The starting design is a 121-residue nanobody (VHH) modelled against a bacterial DUF3343 domain-containing protein. All structures are computer-generated, and the effects on binding are predicted from them rather than measured.

Target sequence: MMEELLAVFPTTHLTLTAERVFKDAGLHQRTIMKPRRISSDCGLAIRLDASQLKKARELVQTADCLPATFYQSASDGWRPILHLEVPVRGDC

Starting nanobody sequence: QVQLVESGGGLVQAGGSLRLSCAASGRTSSFNAMGWFRQAPGKEREFVAVVLIRVDFTDYAHSVKGRFTISRDNAKNTVYLQMNSLKPEDTAVYYCAVSTSLDVYSRYDYWGQGTQVTVSS

Residues are numbered sequentially along each chain, not by an antibody scheme. The nanobody spans a helix and neighboring strands of the target. In CDR2, F57 rests against the target's helical L53, K54 and R57, while D59 forms a salt bridge with R57. The binder's R54 and V55 lie beside target Q72, R79 and I81. In CDR3, L102 runs along the target strand from P80 to H83, V104 touches L82, and Y105 hydrogen-bonds to R57. From CDR1, N32 hydrogen-bonds to the backbone of target I81.

## Design 1: V55L

V55L lengthens a CDR2 side chain that contacts target Q72 and I81. In silico, affinity declines relative to the starting design, which remains the current lead. The variant has no reliable placement on the target. Leucine may fit less well than the compact valine in this setting.

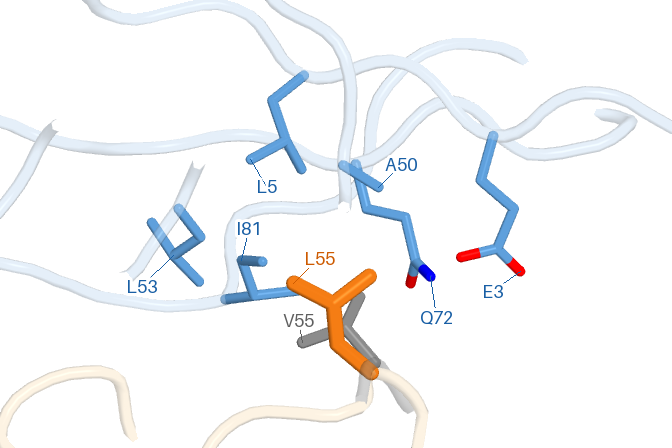
V55L near target L53, Q72 and I81, with the old side chain in gray, the new one in orange and target residues in blue. These views use one predicted model apiece and draw its polar contacts as dashes; the text goes by what most predictions agree on, which may be fewer bonds.

## Design 2: V55A

V55A shortens the same binder side chain beside target Q72 and I81. The variant is predicted to bind less tightly than the current lead, and its position is uncertain. Alanine probably offers too little nonpolar surface to replace valine against I81.

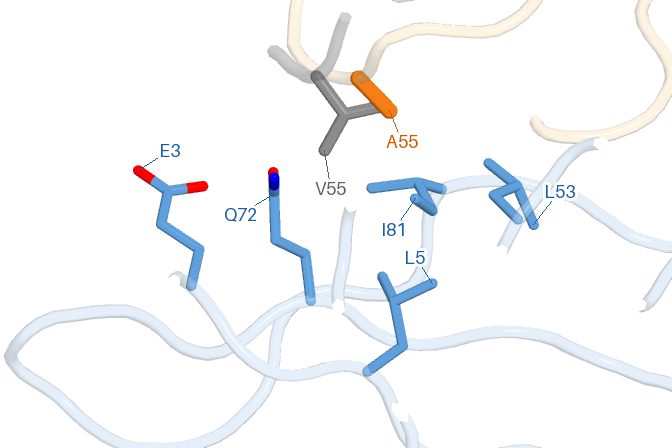
V55A beside target L53, Q72 and I81.

## Design 3: L52F, R54K, Y105N

Three binder residues change. L52 grazes target L53 and I81. R54 lies against the like-charged target R79 and makes a backbone hydrogen bond to Q72, while Y105 hydrogen-bonds to target R57.

This form is expected to grip the target less tightly, and no dependable pose emerges. Lysine keeps a positive charge near R79 and asparagine lacks tyrosine's reach, but the loss cannot be assigned to one mutation.

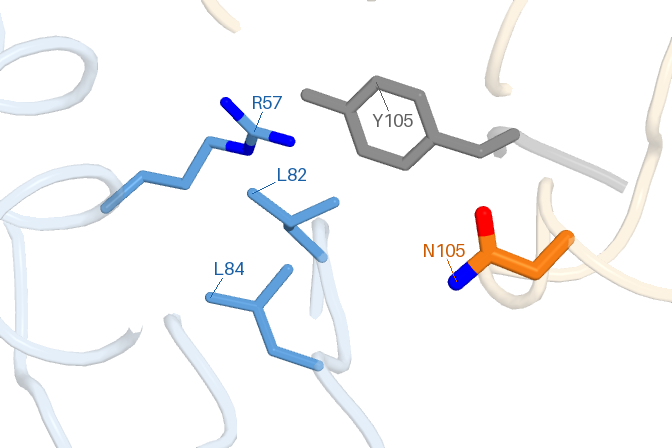
Y105N, overlaid on the earlier pose, with target R57, L82 and L84.

## Design 4: N32L, R54H, Y105W

These mutations replace three binder residues that make hydrogen bonds: N32 to the backbone of target I81, R54 through its own backbone to Q72, and Y105 to R57. Judged against the current lead, the predicted hold is looser. The complex is not modelled with confidence. Leucine has no polar side-chain group and tryptophan lacks tyrosine's hydroxyl, so lost hydrogen bonds are one possible cause.

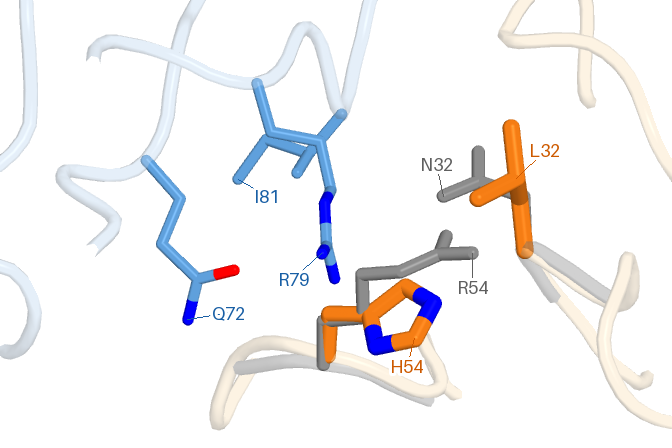
R54H and N32L, overlaid on the earlier pose, with target Q72, R79 and I81.

## Design 5: T58D

T58D puts an acid at a CDR2 position that only brushes target K54. Computed affinity improves, and this design becomes the current lead, carrying D58 forward.

D58 forms a salt bridge with target K54, and binder Y105 gains contact with target L84. The likely benefit is charge pairing: with D58 and D59, the loop now presents a carboxylate to both K54 and R57 on the target helix.

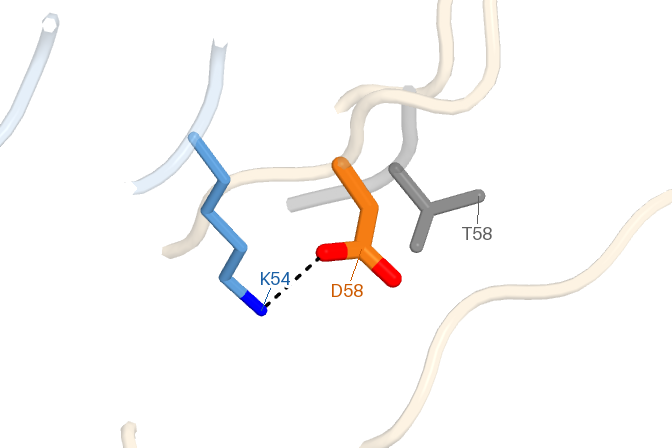
T58D beside target K54.

## Design 6: R54N, F57D, L102M

Binder R54 sits by target Q72 and R79, and F57 now touches L53, K54, R57 and L82. L102 follows target P80 to H83, with a backbone-to-backbone hydrogen bond to H83. With all three replaced, the variant is predicted to bind less tightly than the current lead. Its pose is unresolved. Removing the F57 ring is the most drastic chemical change, though this design alone cannot isolate it.

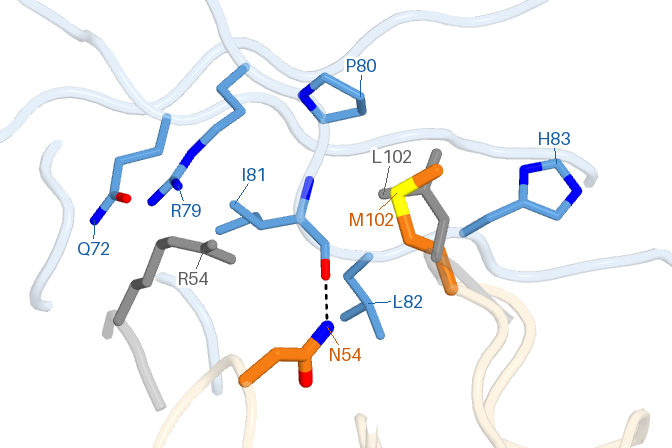
L102M and R54N with target Q72, R79 and P80 to H83.

## Design 7: F57D

F57D alone exchanges the binder ring that contacts target L53, K54, R57 and L82 for a small acid. The modelled grip is weaker, with no trustworthy pose. Although two of those neighbors are basic, the site probably needs nonpolar cover for its leucines and for the carbon chains of K54 and R57. This mutation could by itself explain the decline in design 6.

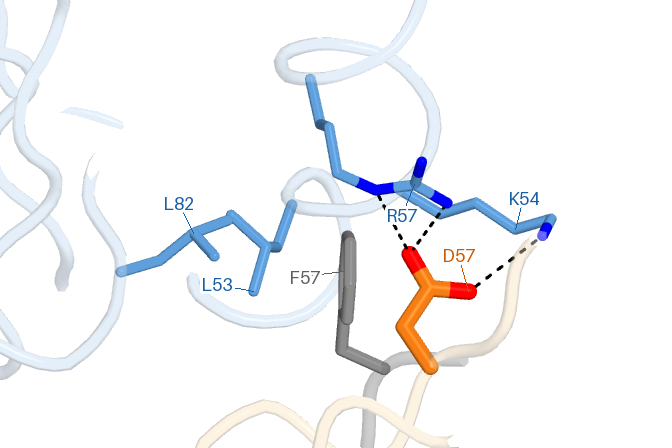
F57D among target L53, K54, R57 and L82.

## Design 8: N32F, F57G, L102I

These mutations alter binder N32 at the target I81 backbone, F57 against the helix and L82, and L102 along P80 to H83. Relative to the current lead, the predicted hold is far looser, and the binder cannot be placed reliably. Glycine removes the side chain at 57 entirely, and phenylalanine cannot make the N32 hydrogen bond. Either could contribute, as could the altered branching at 102.

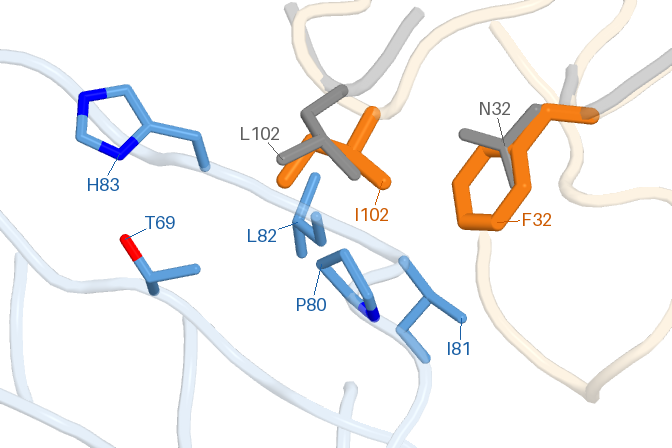
L102I and N32F, overlaid on the earlier pose, with target P80 to H83.

## Design 9: F57I

F57I substitutes a branched aliphatic side chain for the binder ring lying against target L53, K54, R57 and L82. In silico, affinity falls far below that of the current lead. No convincing pose results. Hydrophobicity alone appears insufficient, perhaps because isoleucine lacks the breadth and flat face needed to span helix and strand.

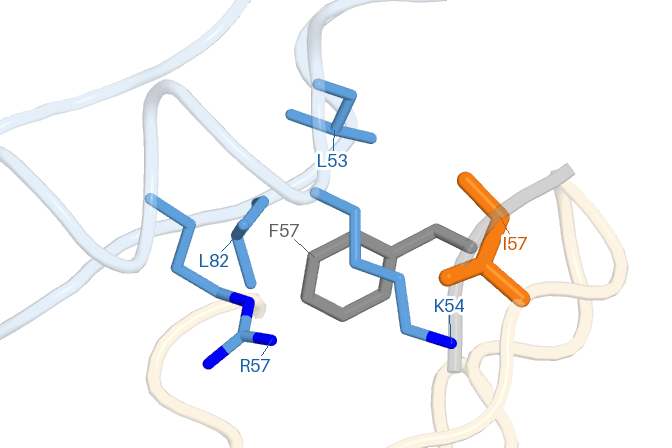
F57I among target L53, K54, R57 and L82.

## Design 10: R54N

R54N neutralizes the binder arginine that lies against target R79 and hydrogen-bonds through its backbone to Q72. The variant is predicted to bind about as tightly as the current lead, which is retained.

N54 keeps the Q72 bond but no longer contacts R79. Binder V55 gains target L53, while V104 loses L82. Arginine thus seems dispensable here, and any relief from charge repulsion may be offset by lost packing.

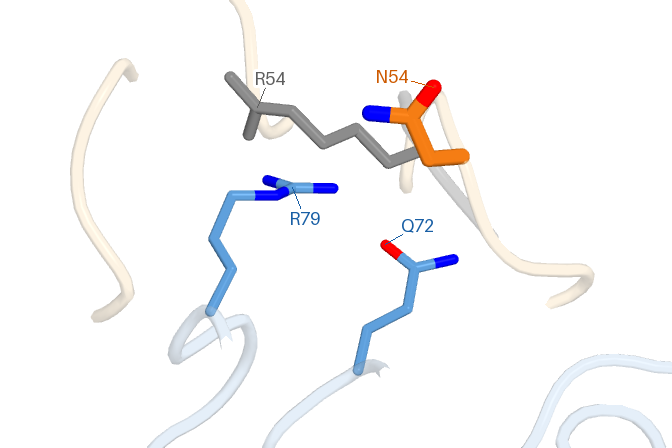
R54N with target Q72 and R79.

## Design 11: F57H

F57H places a smaller, more polar ring where the binder's phenylalanine meets target L53, K54, R57 and L82. This form is expected to grip far less tightly, and its placement is uncertain. A ring alone is evidently not enough. Together with F57D and F57I, the result suggests that size, shape and nonpolar character all matter here.

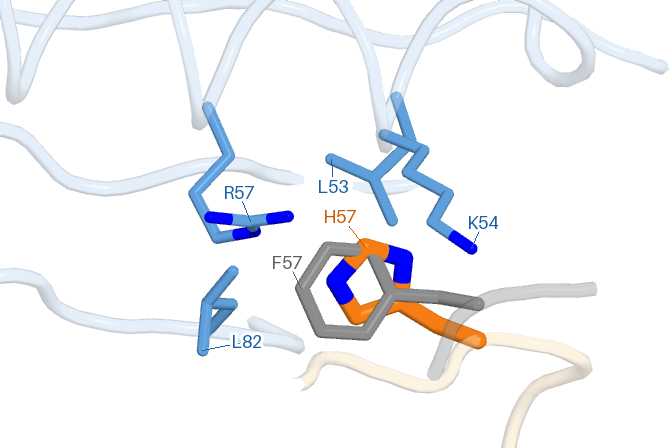
F57H among target L53, K54, R57 and L82.

## Design 12: V55L, D58W, L102Y

Larger side chains replace binder V55 beside target Q72 and I81, D58 in its salt bridge with K54, and L102 along P80 to H83. The predicted hold is neither firmer nor looser, so the current lead stays.

L55 and Y102 retain their predecessors' contacts, including the backbone bond from 102 to target H83. W58 only skims target K54, and binder V104 loses L82. Both the salt bridge's loss and V55L, unfavorable alone, are tolerated here. Tyrosine may compensate with a broader surface, but the contacts do not establish this.

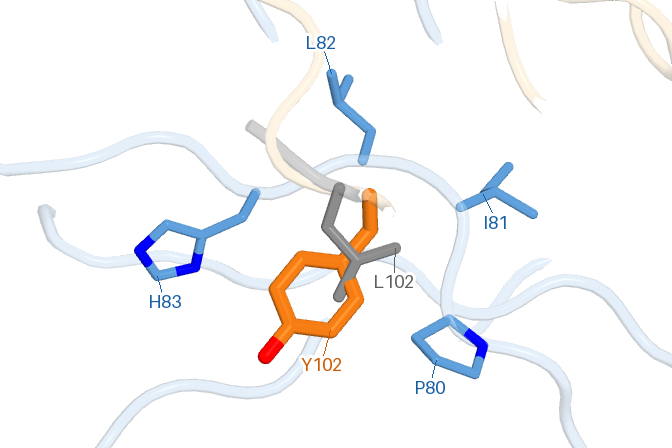
L102Y along target P80, I81, L82 and H83.

## Design 13: Y105G

Y105G removes the CDR3 side chain that hydrogen-bonds to target R57 and touches L84. Computed affinity drops sharply relative to the current lead, and no reliable pose is found. Glycine can provide neither side-chain interaction and may also make the loop more flexible.

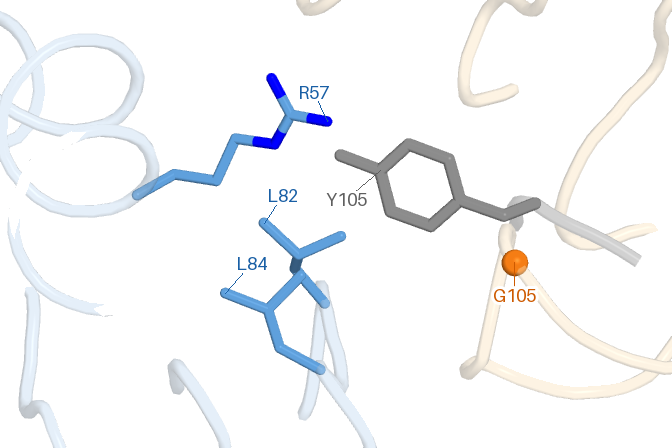
Y105G with target R57, L82 and L84.

## Design 14: R54W, D58N, D59T

Tryptophan replaces binder R54 beside target Q72 and R79, while neutral residues replace D58 and D59, the partners of target K54 and R57. The variant is predicted to bind far less tightly than the current lead and has no well-defined pose. Losing both salt bridges is a plausible cause, although the bulk of W54 may also interfere.

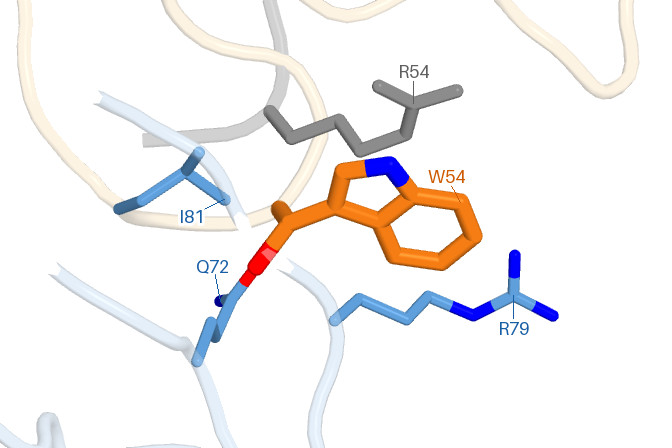
R54W with target Q72, R79 and I81.

## Design 15: R54D, S99T, L102E

R54D reverses the binder's charge next to target R79, at a residue whose backbone bonds to Q72. S99T changes a CDR3 residue with no persistent target contact, and L102E introduces an acid along target P80 to H83. The modelled grip is much tighter. This design becomes the current lead, and all three mutations carry forward.

D54 forms a salt bridge with target R79 in place of the Q72 bond. E102 preserves leucine's strand contacts and the H83 backbone bond, while T99 still makes no lasting contact. Binder N32 now also nestles against target I81, V55 shifts from Q72 toward A50 and L53, and V104 loses L82.

Turning repulsion into attraction at R79 is an appealing explanation, and it fits the lack of gain with neutral N54. None of the three mutations is tested alone, however, so the improvement belongs to the set.

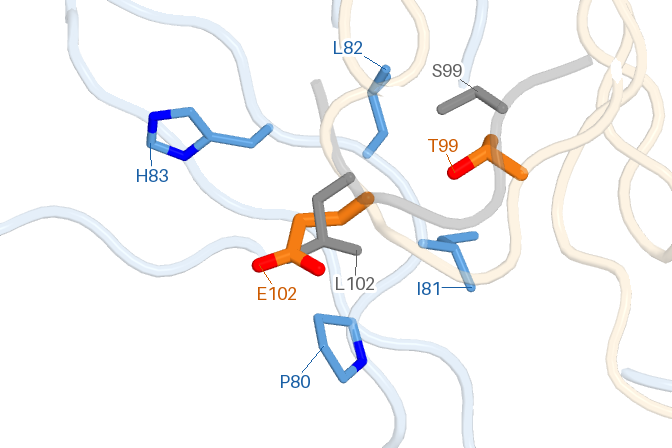
L102E and S99T with target P80, I81, L82 and H83.

## Design 16: D58Y

D58Y replaces the binder acid paired with target K54 with an aromatic residue. Judged against the current lead, the predicted hold is far looser, and the pose is uncertain. Loss of the salt bridge probably contributes. Since design 12 tolerates W58, the cost seems to depend on the surrounding residues.

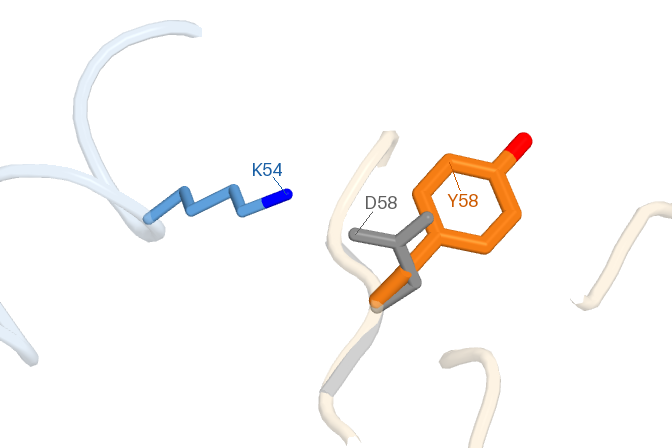
D58Y, overlaid on the earlier pose, beside target K54.

## Design 17: D54V, E102N, Y105P

These mutations replace binder D54, paired with target R79; E102, along P80 to H83; and Y105, which in the current lead rests against L82 and L84. In silico, affinity declines steeply, and the complex cannot be modelled confidently. Valine cannot form the salt bridge, and proline removes the aromatic ring while constraining the CDR3 backbone. Their separate effects are unknown.

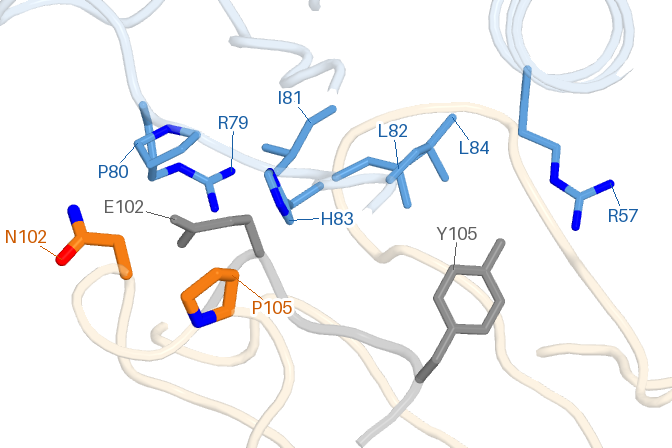
E102N and Y105P, overlaid on the earlier pose, with target R57 and R79 to L84.

## Design 18: F57Y, D58T, E102V

F57Y adds a hydroxyl to the binder ring at target L53, K54, R57 and L82. D58T removes the acid paired with K54, and E102V shortens the residue along P80 to H83. The variant is predicted to bind far less tightly than the current lead and is not kept.

Y57 loses contact with target R57, and T58 only grazes K54. V102 keeps the strand contacts and backbone bond. Binder V55 slips from target A50 and L53 back to Q72, D54 gains a backbone bond to Q72, and Y105 loses L84. The pattern suggests weaker engagement of the helix, without singling out one mutation.

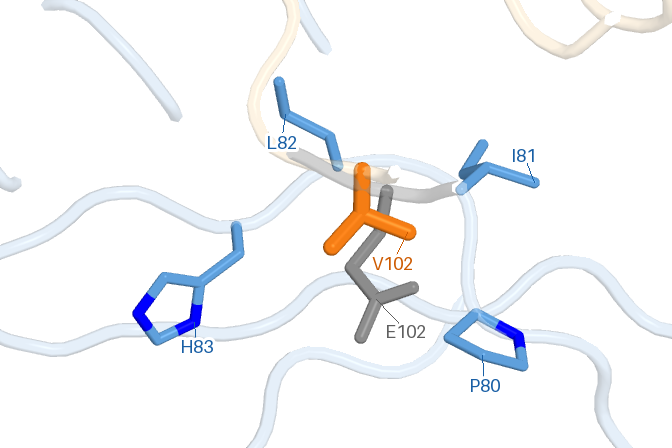
E102V along target P80, I81, L82 and H83.

## What the predictions favor

Design 15 is the best overall, differing from the start by R54D, T58D, S99T and L102E. Its predicted binding is far stronger than the starting design's, and its modelled interface carries moderate confidence.

Final nanobody sequence: QVQLVESGGGLVQAGGSLRLSCAASGRTSSFNAMGWFRQAPGKEREFVAVVLIDVDFDDYAHSVKGRFTISRDNAKNTVYLQMNSLKPEDTAVYYCAVTTSEDVYSRYDYWGQGTQVTVSS

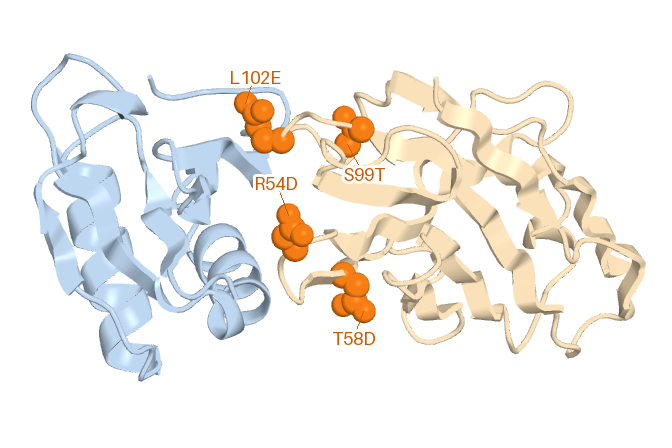
The final complex, with the target in pale blue, the binder in pale orange and side chains that differ from the start as orange spheres.

The predictions favor acidic CDR2 residues facing the target's basic ones: binder D54 with R79, D58 with K54 and D59 with R57. Only the benefit of D58 is isolated by single mutations. One like-charge pairing remains, between the binder's framework K65 and target R57, and it is untested.

Nonpolar contacts accompany these salt bridges. Binder F57 spans the target helix and L82, V55 meets A50, L53 and I81, and Y105 covers L82 and L84. Binder N32 supplies hydrogen bonds to target R79 and the I81 backbone. Position 102 appears more permissive, since leucine, tyrosine, glutamate and valine all preserve the strand contacts and the backbone bond to H83, though not necessarily the same predicted affinity.

The changes to avoid are a smaller or more polar residue at binder position 57, alanine at 55 or leucine there on its own, glycine at 105, and removal of the acids that face the helix. Overall, the models favor a binder that keeps phenylalanine, valine and tyrosine on the target's nonpolar patches and meets the surrounding positive charges with carboxylates.